The binder covered a surface of the target made of two parts: a helical stretch, and a neighbouring group of strands and loops, with charged, polar and nonpolar side chains scattered across them. The target was a mechanosensitive ion channel MscS domain-containing protein from an uncultured Caudovirales phage, possibly just one domain of it. All structures and binding outcomes described here were computed, not measured.

Target sequence: MLNLTDIRSTIISGHLSNEELDTLQTAITFARNQIAKRNTRSFIKGDTVKFTSNRNGVEHRGTVEKVGIKNIVVRTHVGLYRVPANMIEGY

The starting design, a minibinder of 93 residues: GPLPLDPGSLGPEKAQLKRDRAEALADYREARRLIPGSPLYDRFGRLLAALEDVDALDPAELSEAADIVDEIDDTLVDMLMAHYEAREAEAAQ

Modelled complex:
């Protein structure tokens, strides 16, 4: 069974072609979109959620304000954030 | 990444949309090459071209443009993934 370490090693090896890397990038995007679709179907306005900024690693907590196609608007104590739905977690 | 709505500065949001639009364009070109003839390509091409000047967008337009780009790219990625899966199934015979 493949593990994450072996997958990462293969990707960074320098042995994959651009076409192979493009195929992998498409698969990753598809998987993130599947997570986003699950979340937009599962969460509704008022639900308590959290997300972690990929810019600085800061965790934000708040309530769902609006559920879009691939994004969820979260009301936090500092304001509204438009968050990719694949990043949303309940708590 | 998650960015505040209405913070008084739209620079990071515009930068993100530019990256997302560029990714959608790359997927658009790849899909046209690998899966010719979809009736969606004319519409997708016009929508992506109309969003070339991201810096001119106001906050409402920026939010709507992000949704449009996300929907286009989601569709293109689904098409590409289905194409690759079909090719893998043929090769496994």
């Amino acid at each position: 069974m493949l593990n994450l370490t072996d997958i990462r090693s293969t990707i960074i090896s320098g042995h994959l072609s651009n076409e192979e890397l493009d195929t992998l990038q498409t698969a990753i995007t598809f998987a993130r979109n599947q997570i986003a679709k699950r979340n937009t179907r599962s969460f509704i306005k008022g639900d308590t959620v959290k997300f972690t900024s990929n810019r600085n690693g800061v965790e934000h907590r708040g309530t769902v304000e609006k559920v879009g196609i691939k994004n969820i608007v979260v009301r936090t104590h500092v304001g509204l954030y438009r968050v990719p739905a694949n990043m949303i977690e309940g708590y | 990444g998650p960015l505040p709505l209405d913070p008084g500065s739209l620079g990071p949001e515009k930068a993100q949309l530019k990256r997302d639009r560029a990714e959608a364009l790359a997927d658009y070109r790849e899909a046209r090459r690998l899966i010719p003839g979809s009736p969606l390509y004319d519409r997708f091409g016009r929508l992506l071209a109309a969003l070339e000047d991201v810096d001119a967008l106001d906050p409402a337009e920026l939010s709507e443009a992000a949704d449009i780009v996300d929907e286009i790219d989601d569709t293109l990625v689904d098409m590409l993934m289905a194409h690759y899966e079909a090719r893998e199934a043929e090769a496994a015979q």

At the start, the binder's third helix did much of the work. Its Val77, Met81 and Tyr84 lay along the target's helix, while its aspartates 67, 70, 74 and 78 faced basic and polar target residues. Pro2 and Pro4, in the binder's opening loop, also rested on the target. This design served as the running best until a candidate improved on it.

The first candidate put leucine in place of Ala66 and glutamate in place of Asp70, and was predicted to bind more weakly. The binder's Ala66 had only grazed the target's Arg82, whereas Asp70 had lain against the target's Lys70 and hydrogen bonded to its backbone and to Asn71. Both replacements added bulk and may have crowded this spot, but the candidate had no reliable pose in which to check. It was set aside.

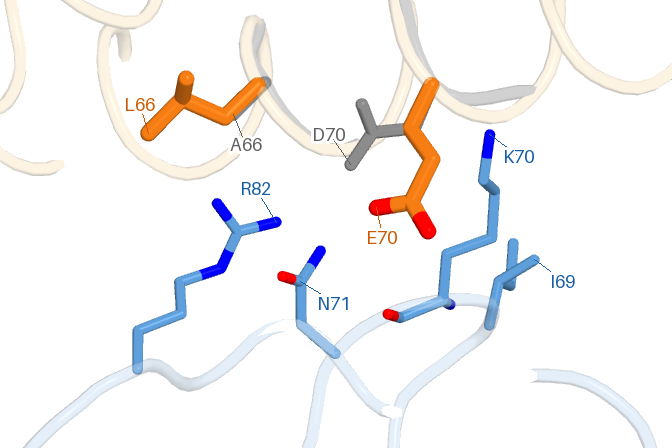
Leucine in place of Ala66 and glutamate in place of Asp70, laid onto the earlier pose near the target's Ile69, Lys70, Asn71 and Arg82, with old side chains gray, new ones orange and target residues blue. Each close-up shows one of several predicted models, with close polar atoms joined by dashes; a bond that most other predictions lack is treated as absent in the text.

With tyrosine in place of Leu5 and leucine in place of Met81, predicted binding was weaker. The binder's Leu5 had brushed the target's Leu80, Tyr81 and Arg82, and Met81 had rested on the target's Ala27 and Phe30. Branched leucine might fit there less easily than flexible methionine, but the candidate could not be placed with confidence, and either replacement could have been responsible.

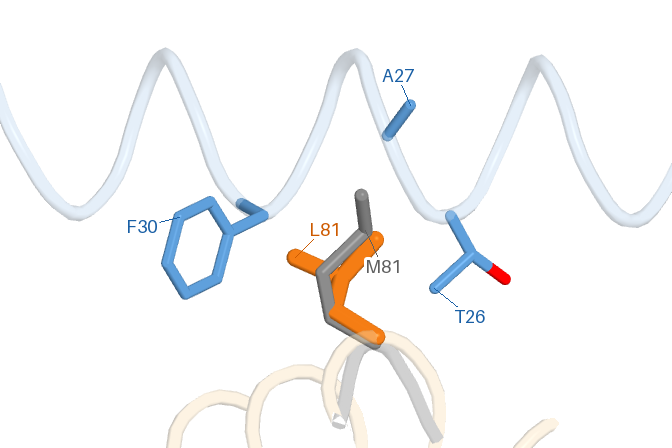
Leucine in place of Met81, laid onto the earlier pose beside the target's Thr26, Ala27 and Phe30.

The next candidate examined asparagine in place of Asp70 alone, which diminished predicted binding. No dependable pose emerged. Asparagine has nearly the shape of aspartate but lacks its charge, so the result suggested that a carboxylate mattered beside the target's Lys70 and Asn71, with Arg82 nearby.

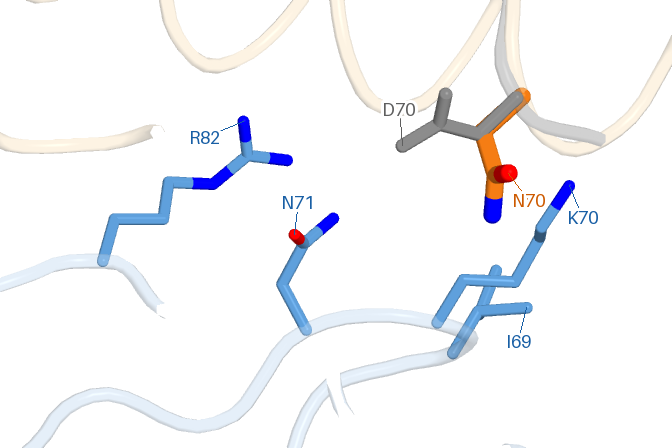
Asparagine in place of Asp70, laid onto the earlier pose among the target's Ile69, Lys70, Asn71 and Arg82.

The candidate with phenylalanine in place of Pro2 and isoleucine in place of Met81 was expected to bind the target worse. The binder's Pro2 had nestled against the target's Phe51, Val83 and Pro84, where a large ring might not fit. Its pose was uncertain, and although another branched residue at binder position 81 had now accompanied a decline, neither had been tried alone.

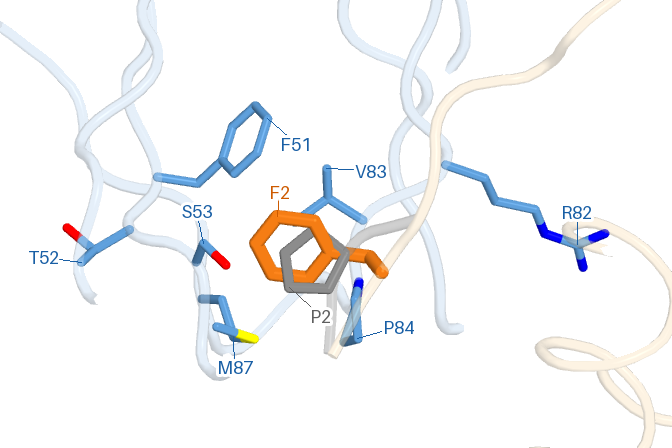
Phenylalanine in place of Pro2, with the target's Phe51, Val83, Pro84 and Met87.

For isoleucine in place of Gly1 and threonine in place of Asp67, predicted affinity declined from the running best. The binder's Gly1 had hardly reached the target's Asn54, but Asp67 had formed a salt bridge with the target's Arg82. Neutral threonine cannot supply that pairing, a plausible cause, though the joint change and an unresolved pose left it open.

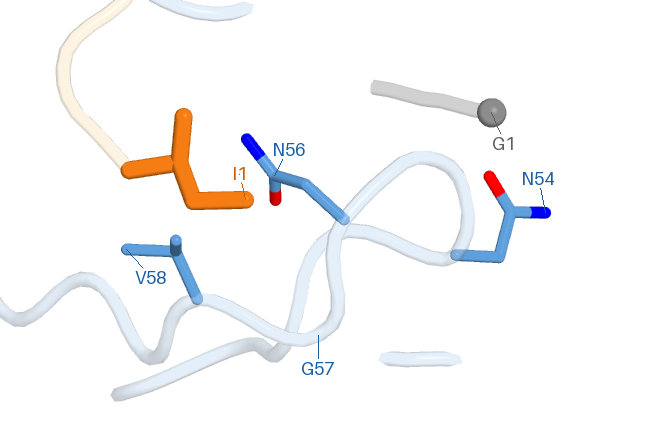
Isoleucine in place of Gly1, laid onto the earlier pose near the target's Asn54, Asn56, Gly57 and Val58.

Adding phenylalanine in place of Glu13 made modelled binding far tighter. The glutamate, in the binder's first helix, had made no lasting contact, whereas the new ring lay against the target's Arg82. Arginine offers a flat, charged end and a nonpolar stalk, both good partners for an aromatic ring, which probably contributed to the gain.

The binder's third helix adjusted too. Its Ala66 settled against the target's Arg82, its Asp70 formed a salt bridge with that arginine, and its Asp67 paired with the target's Lys66. In exchange, Asp70 lost its hydrogen bond to the target's Lys70 backbone, and the binder's Asp74 let go of the target's Asn33 and Lys70. This candidate became the running best.

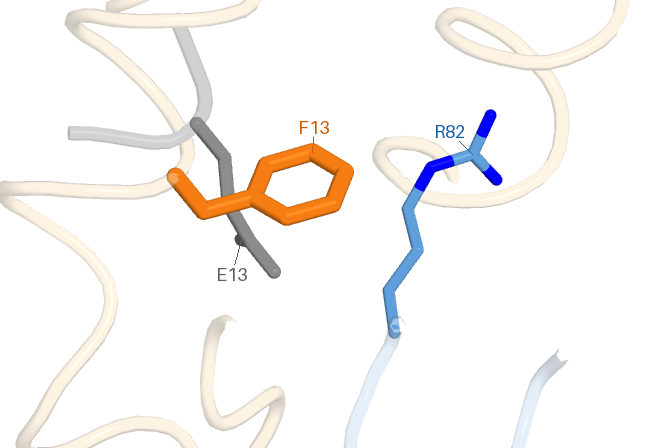
Phenylalanine in place of Glu13, with the target's Arg82.

After asparagine in place of Asp78 and glutamine in place of Met81, predicted binding was stronger. Binder position 78 leaned on the target's Phe30 both before and after. Gln81 gave up methionine's contact with the target's Thr26, but still covered Ala27 and Phe30 and added a hydrogen bond to the Ala27 backbone. Glutamine is unbranched like methionine and has a polar tip, which may have suited this spot, while a neutral residue 78 may have been more comfortable against an aromatic ring. Their shares could not be separated, and both were carried forward.

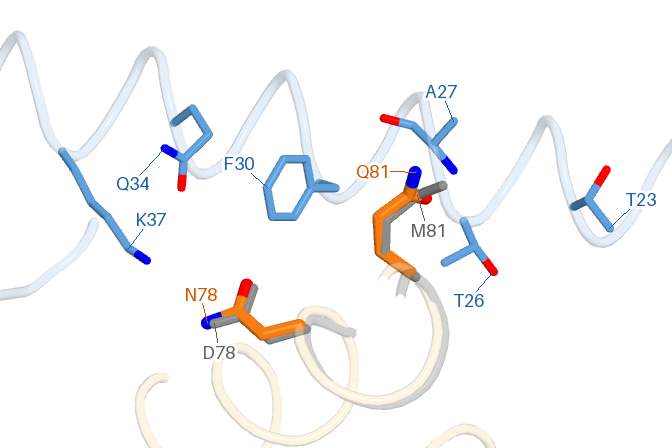
Asparagine in place of Asp78 and glutamine in place of Met81, with target residues including Thr26, Ala27, Phe30 and Lys37.

Next came isoleucine in place of Phe13, which greatly diminished predicted binding. The ring that had covered the target's Arg82 was gone, and no trustworthy pose remained. Since isoleucine is also hydrophobic, the position seemed to need more than a greasy side chain, most likely a broad, flat one. Phe13 stayed.

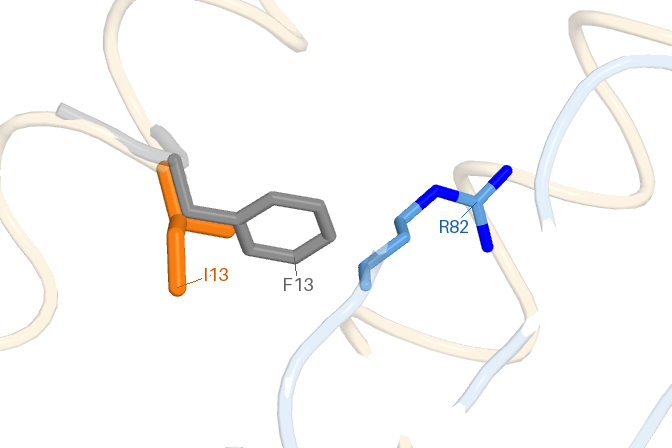
Isoleucine in place of Phe13, laid onto the earlier pose beside the target's Arg82.

The candidate with tryptophan in place of Gly8 and arginine in place of Glu30 was predicted to bind the target better. The binder's Gly8 had made no steady contact, and Trp8 only skimmed the target's His77 and Val78. The binder's Glu30 had sat near the target's Asp22, a like charge, and Arg30 removed that presumed repulsion while hydrogen bonding to the target's Thr26.

The pose also shifted. The binder's Pro2 left the target's Phe51, Val83 and Met87, and the first helix drew up to the target's strands: Ser9 made a backbone-to-backbone hydrogen bond with the target's Leu80, Pro12 met the target's Tyr81, and Phe13 reached the target's Val73. The gain may have owed as much to this new seating as to either side chain. Both replacements joined the running best.

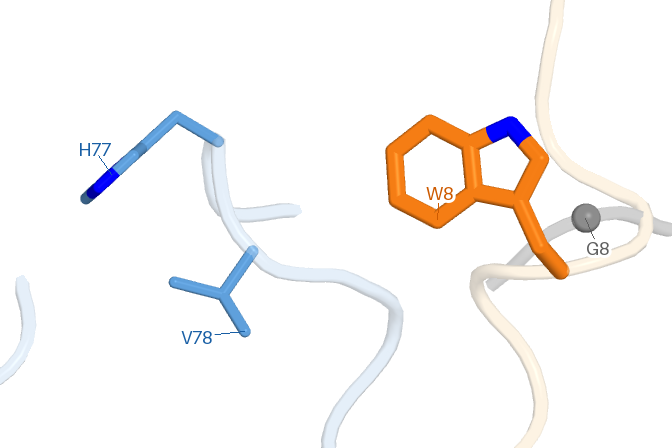
Tryptophan in place of Gly8 near the target's His77 and Val78, with the old binder laid onto the new pose.

For isoleucine in place of Ala66, predicted affinity fell far below the running best. The alanine was by then in only glancing contact with the target's Arg82, and the candidate yielded no credible pose. A light contact need not mean spare room: a bulky side chain here may have disturbed the residues gathered around that arginine. That reading also fitted the earlier candidate carrying Leu66.

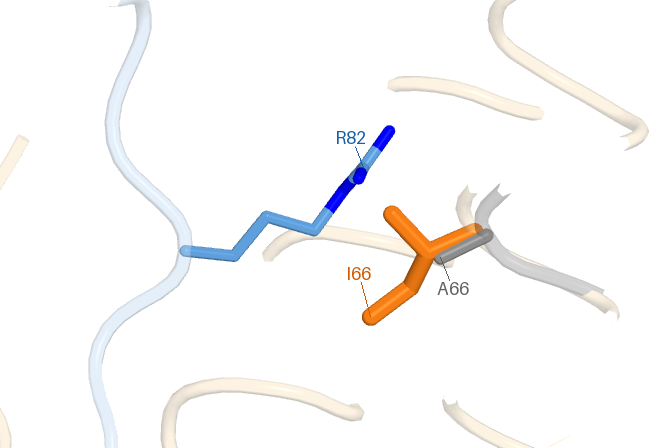
Isoleucine in place of Ala66, laid onto the earlier pose beside the target's Arg82.

Putting leucine in place of Pro12 and glutamate in place of Tyr84 made expected binding much weaker. The binder's Leu12 did not keep proline's contact with the target's Tyr81, and Glu84 touched the target's Thr23 but no longer Thr26. The binder's Arg30 gained contact with the target's Asp22, but Ser9 and Phe13 lost their backbone hydrogen bonds to the target's Leu80, and Leu17 came away from the target's Arg82. The first helix appeared to have loosened, though either replacement could have contributed.

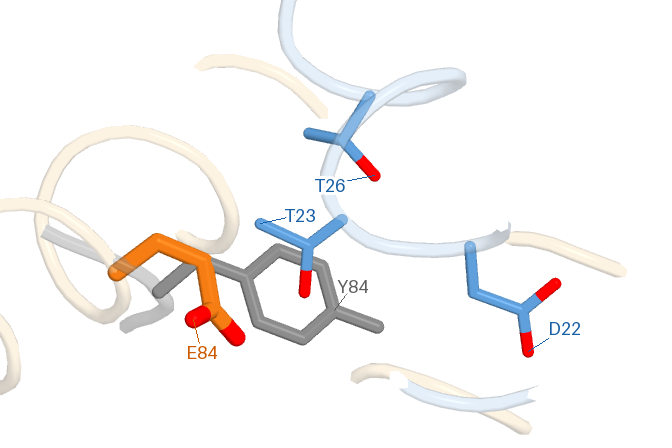
Glutamate in place of Tyr84, with the target's Asp22, Thr23 and Thr26.

With asparagine in place of Phe13 and arginine in place of Asp67, computed binding was far weaker. Phe13 had spanned the target's Val73, Leu80 and Arg82, and the small, polar asparagine held none of them. Arg67 traded a salt bridge with the target's Lys66 for a faint touch on Ile69, bringing positive charge to an already basic patch. The pose moved, and the binder's Ser9, Pro12 and Gln16 lost their target partners. A new salt bridge from the binder's Arg30 to the target's Asp22 evidently did not compensate.

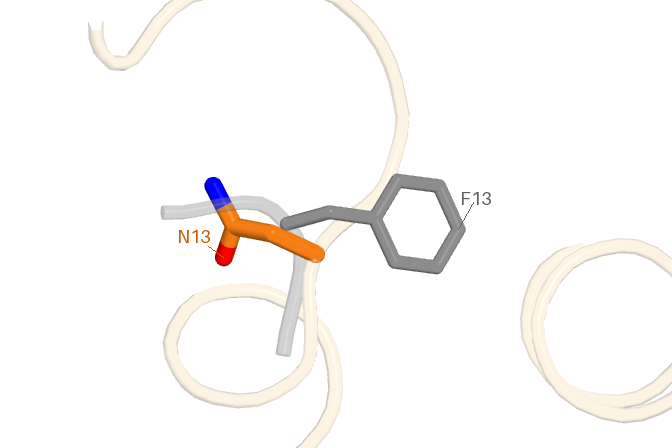
Asparagine in place of Phe13, with the old binder laid onto the new pose and no target residue close enough to be drawn.

Another candidate examined phenylalanine in place of Leu17 together with isoleucine in place of the binder's Leu80, and predicted binding was sharply diminished. The binder's Leu17 had pressed against the target's Arg82, while its Leu80 had scarcely met the target's Thr26. A further ring might have overcrowded the arginine, and isoleucine is less favorable in a helix than leucine, but without a settled pose the contacts could not explain the result.

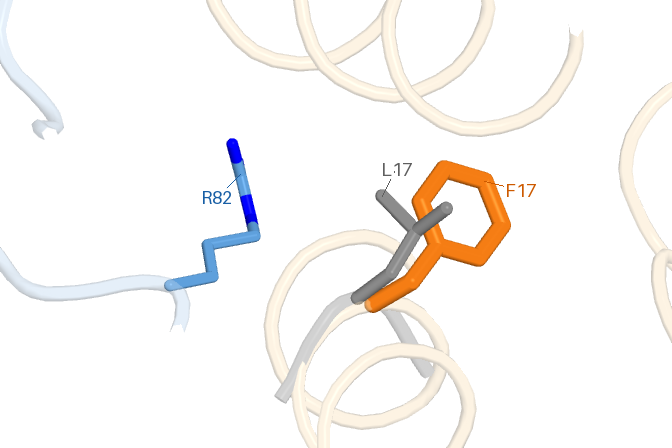
Phenylalanine in place of Leu17, laid onto the earlier pose beside the target's Arg82.

The candidate with glutamine in place of Asp6 and tyrosine in place of Phe13 was predicted to bind about as well as the running best. The binder's Gln6 lost aspartate's salt bridge with the target's Arg75. Tyr13 reproduced phenylalanine's contacts with the target's Val73, Leu80 and Arg82, including the backbone hydrogen bond. Unless the two effects cancelled, either ring would serve and that salt bridge mattered little. Neither replacement was kept.

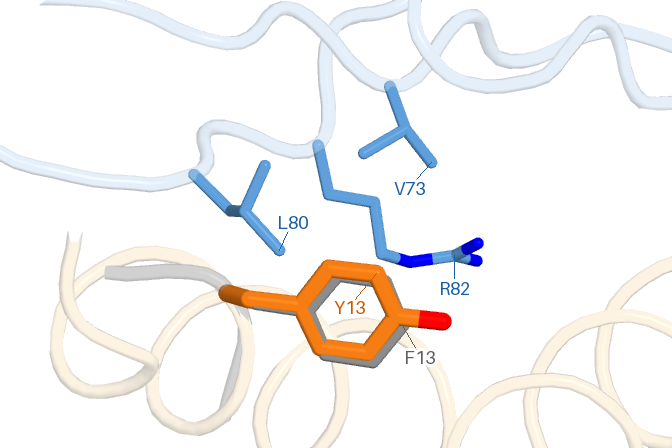
Tyrosine in place of Phe13, with the target's Val73, Leu80 and Arg82.

For alanine in place of Pro12 and phenylalanine in place of Arg19, predicted affinity declined steeply from the running best. The binder's Pro12 had rested on the target's Tyr81, and Arg19 on the target's Arg55 despite their like charges; neither new residue held a contact. As the pose shifted, the backbone hydrogen bonds to the target's Leu80 broke and Phe13 left the target's Val73. Salt bridges gained by the binder's Arg30 and Asp67, to the target's Asp22 and Arg82 respectively, did not make up for this. Both candidates lacking Pro12 had lost the same backbone bonds, suggesting that proline helped seat the helix, although it was never replaced alone.

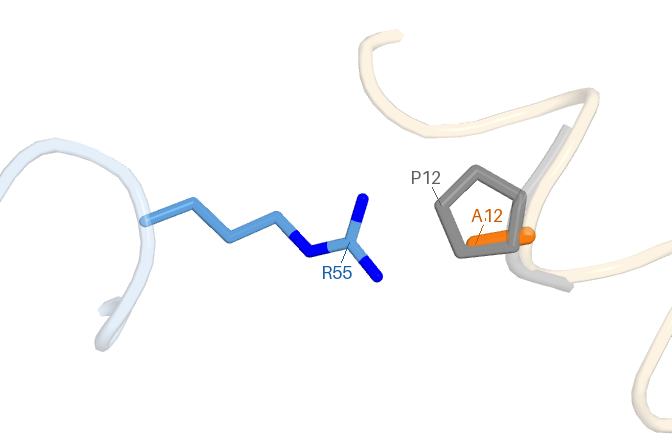
Alanine in place of Pro12, with the old binder laid onto the new pose and the target's Arg55 drawn.

Adding histidine in place of Ser63 and histidine in place of Asp70 made predicted binding much weaker. The binder's Ser63 had hydrogen bonded to the target's Lys66. Asp70 had lain against the target's Ile69 and Lys70, hydrogen bonded to Asn71 and paired with Arg82. No convincing pose was found, but bulky, largely neutral histidine seemed a poor substitute at either site. Taken with the glutamate and asparagine candidates, this suggested that position 70 needed both short reach and negative charge.

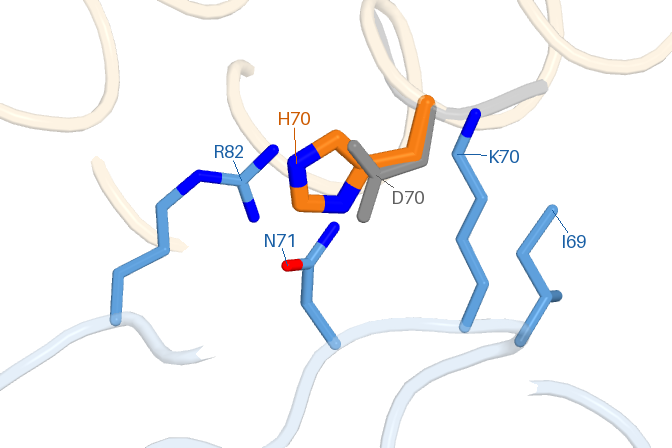
Histidine in place of Asp70, laid onto the earlier pose among the target's Ile69, Lys70, Asn71 and Arg82.

The best design overall was therefore the one carrying tryptophan in place of Gly8, phenylalanine in place of Glu13, arginine in place of Glu30, asparagine in place of Asp78 and glutamine in place of Met81. It was predicted to bind far better than the starting design, and its interface was modelled with confidence.

Its sequence: GPLPLDPWSLGPFKAQLKRDRAEALADYRRARRLIPGSPLYDRFGRLLAALEDVDALDPAELSEAADIVDEIDDTLVNMLQAHYEAREAEAAQ

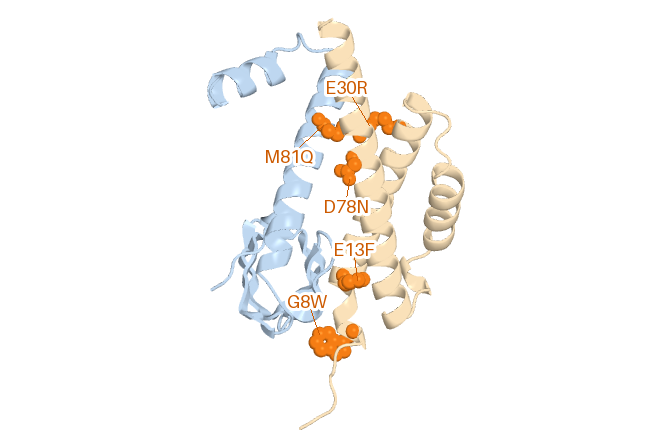
The whole final complex, with the target pale blue, the binder pale orange and the side chains that differ from the start as orange spheres.

On the target's strands, the predictions favored an aromatic ring at binder position 13, either phenylalanine or apparently tyrosine, covering the target's Val73, Leu80 and Arg82. That arginine was a hub, also met by the binder's Gln16, Leu17, Asp20 and Asp70. The favored pose kept Pro12 on the target's Tyr81 and backbone hydrogen bonds from Ser9 and Phe13 to the target's Leu80.

Along the binder's third helix, the predictions favored a small residue at 66 and aspartate at 70, with further aspartates at 67, 73 and 74 answering the target's Lys66, Lys70 and Lys37. Against the target's helix, they favored Val77 and Tyr84 for packing, the neutral pair of Asn78 and Gln81, and Arg30, tested only alongside Trp8, instead of an acid near the target's Asp22. The clearest things to avoid were isoleucine at 13, added bulk at 66 and loss of the charge at 70. On the less certain evidence of paired replacements, the predictions also argued against a small polar residue at 13, removing Pro12 or the acid at 67, and branched side chains at 81.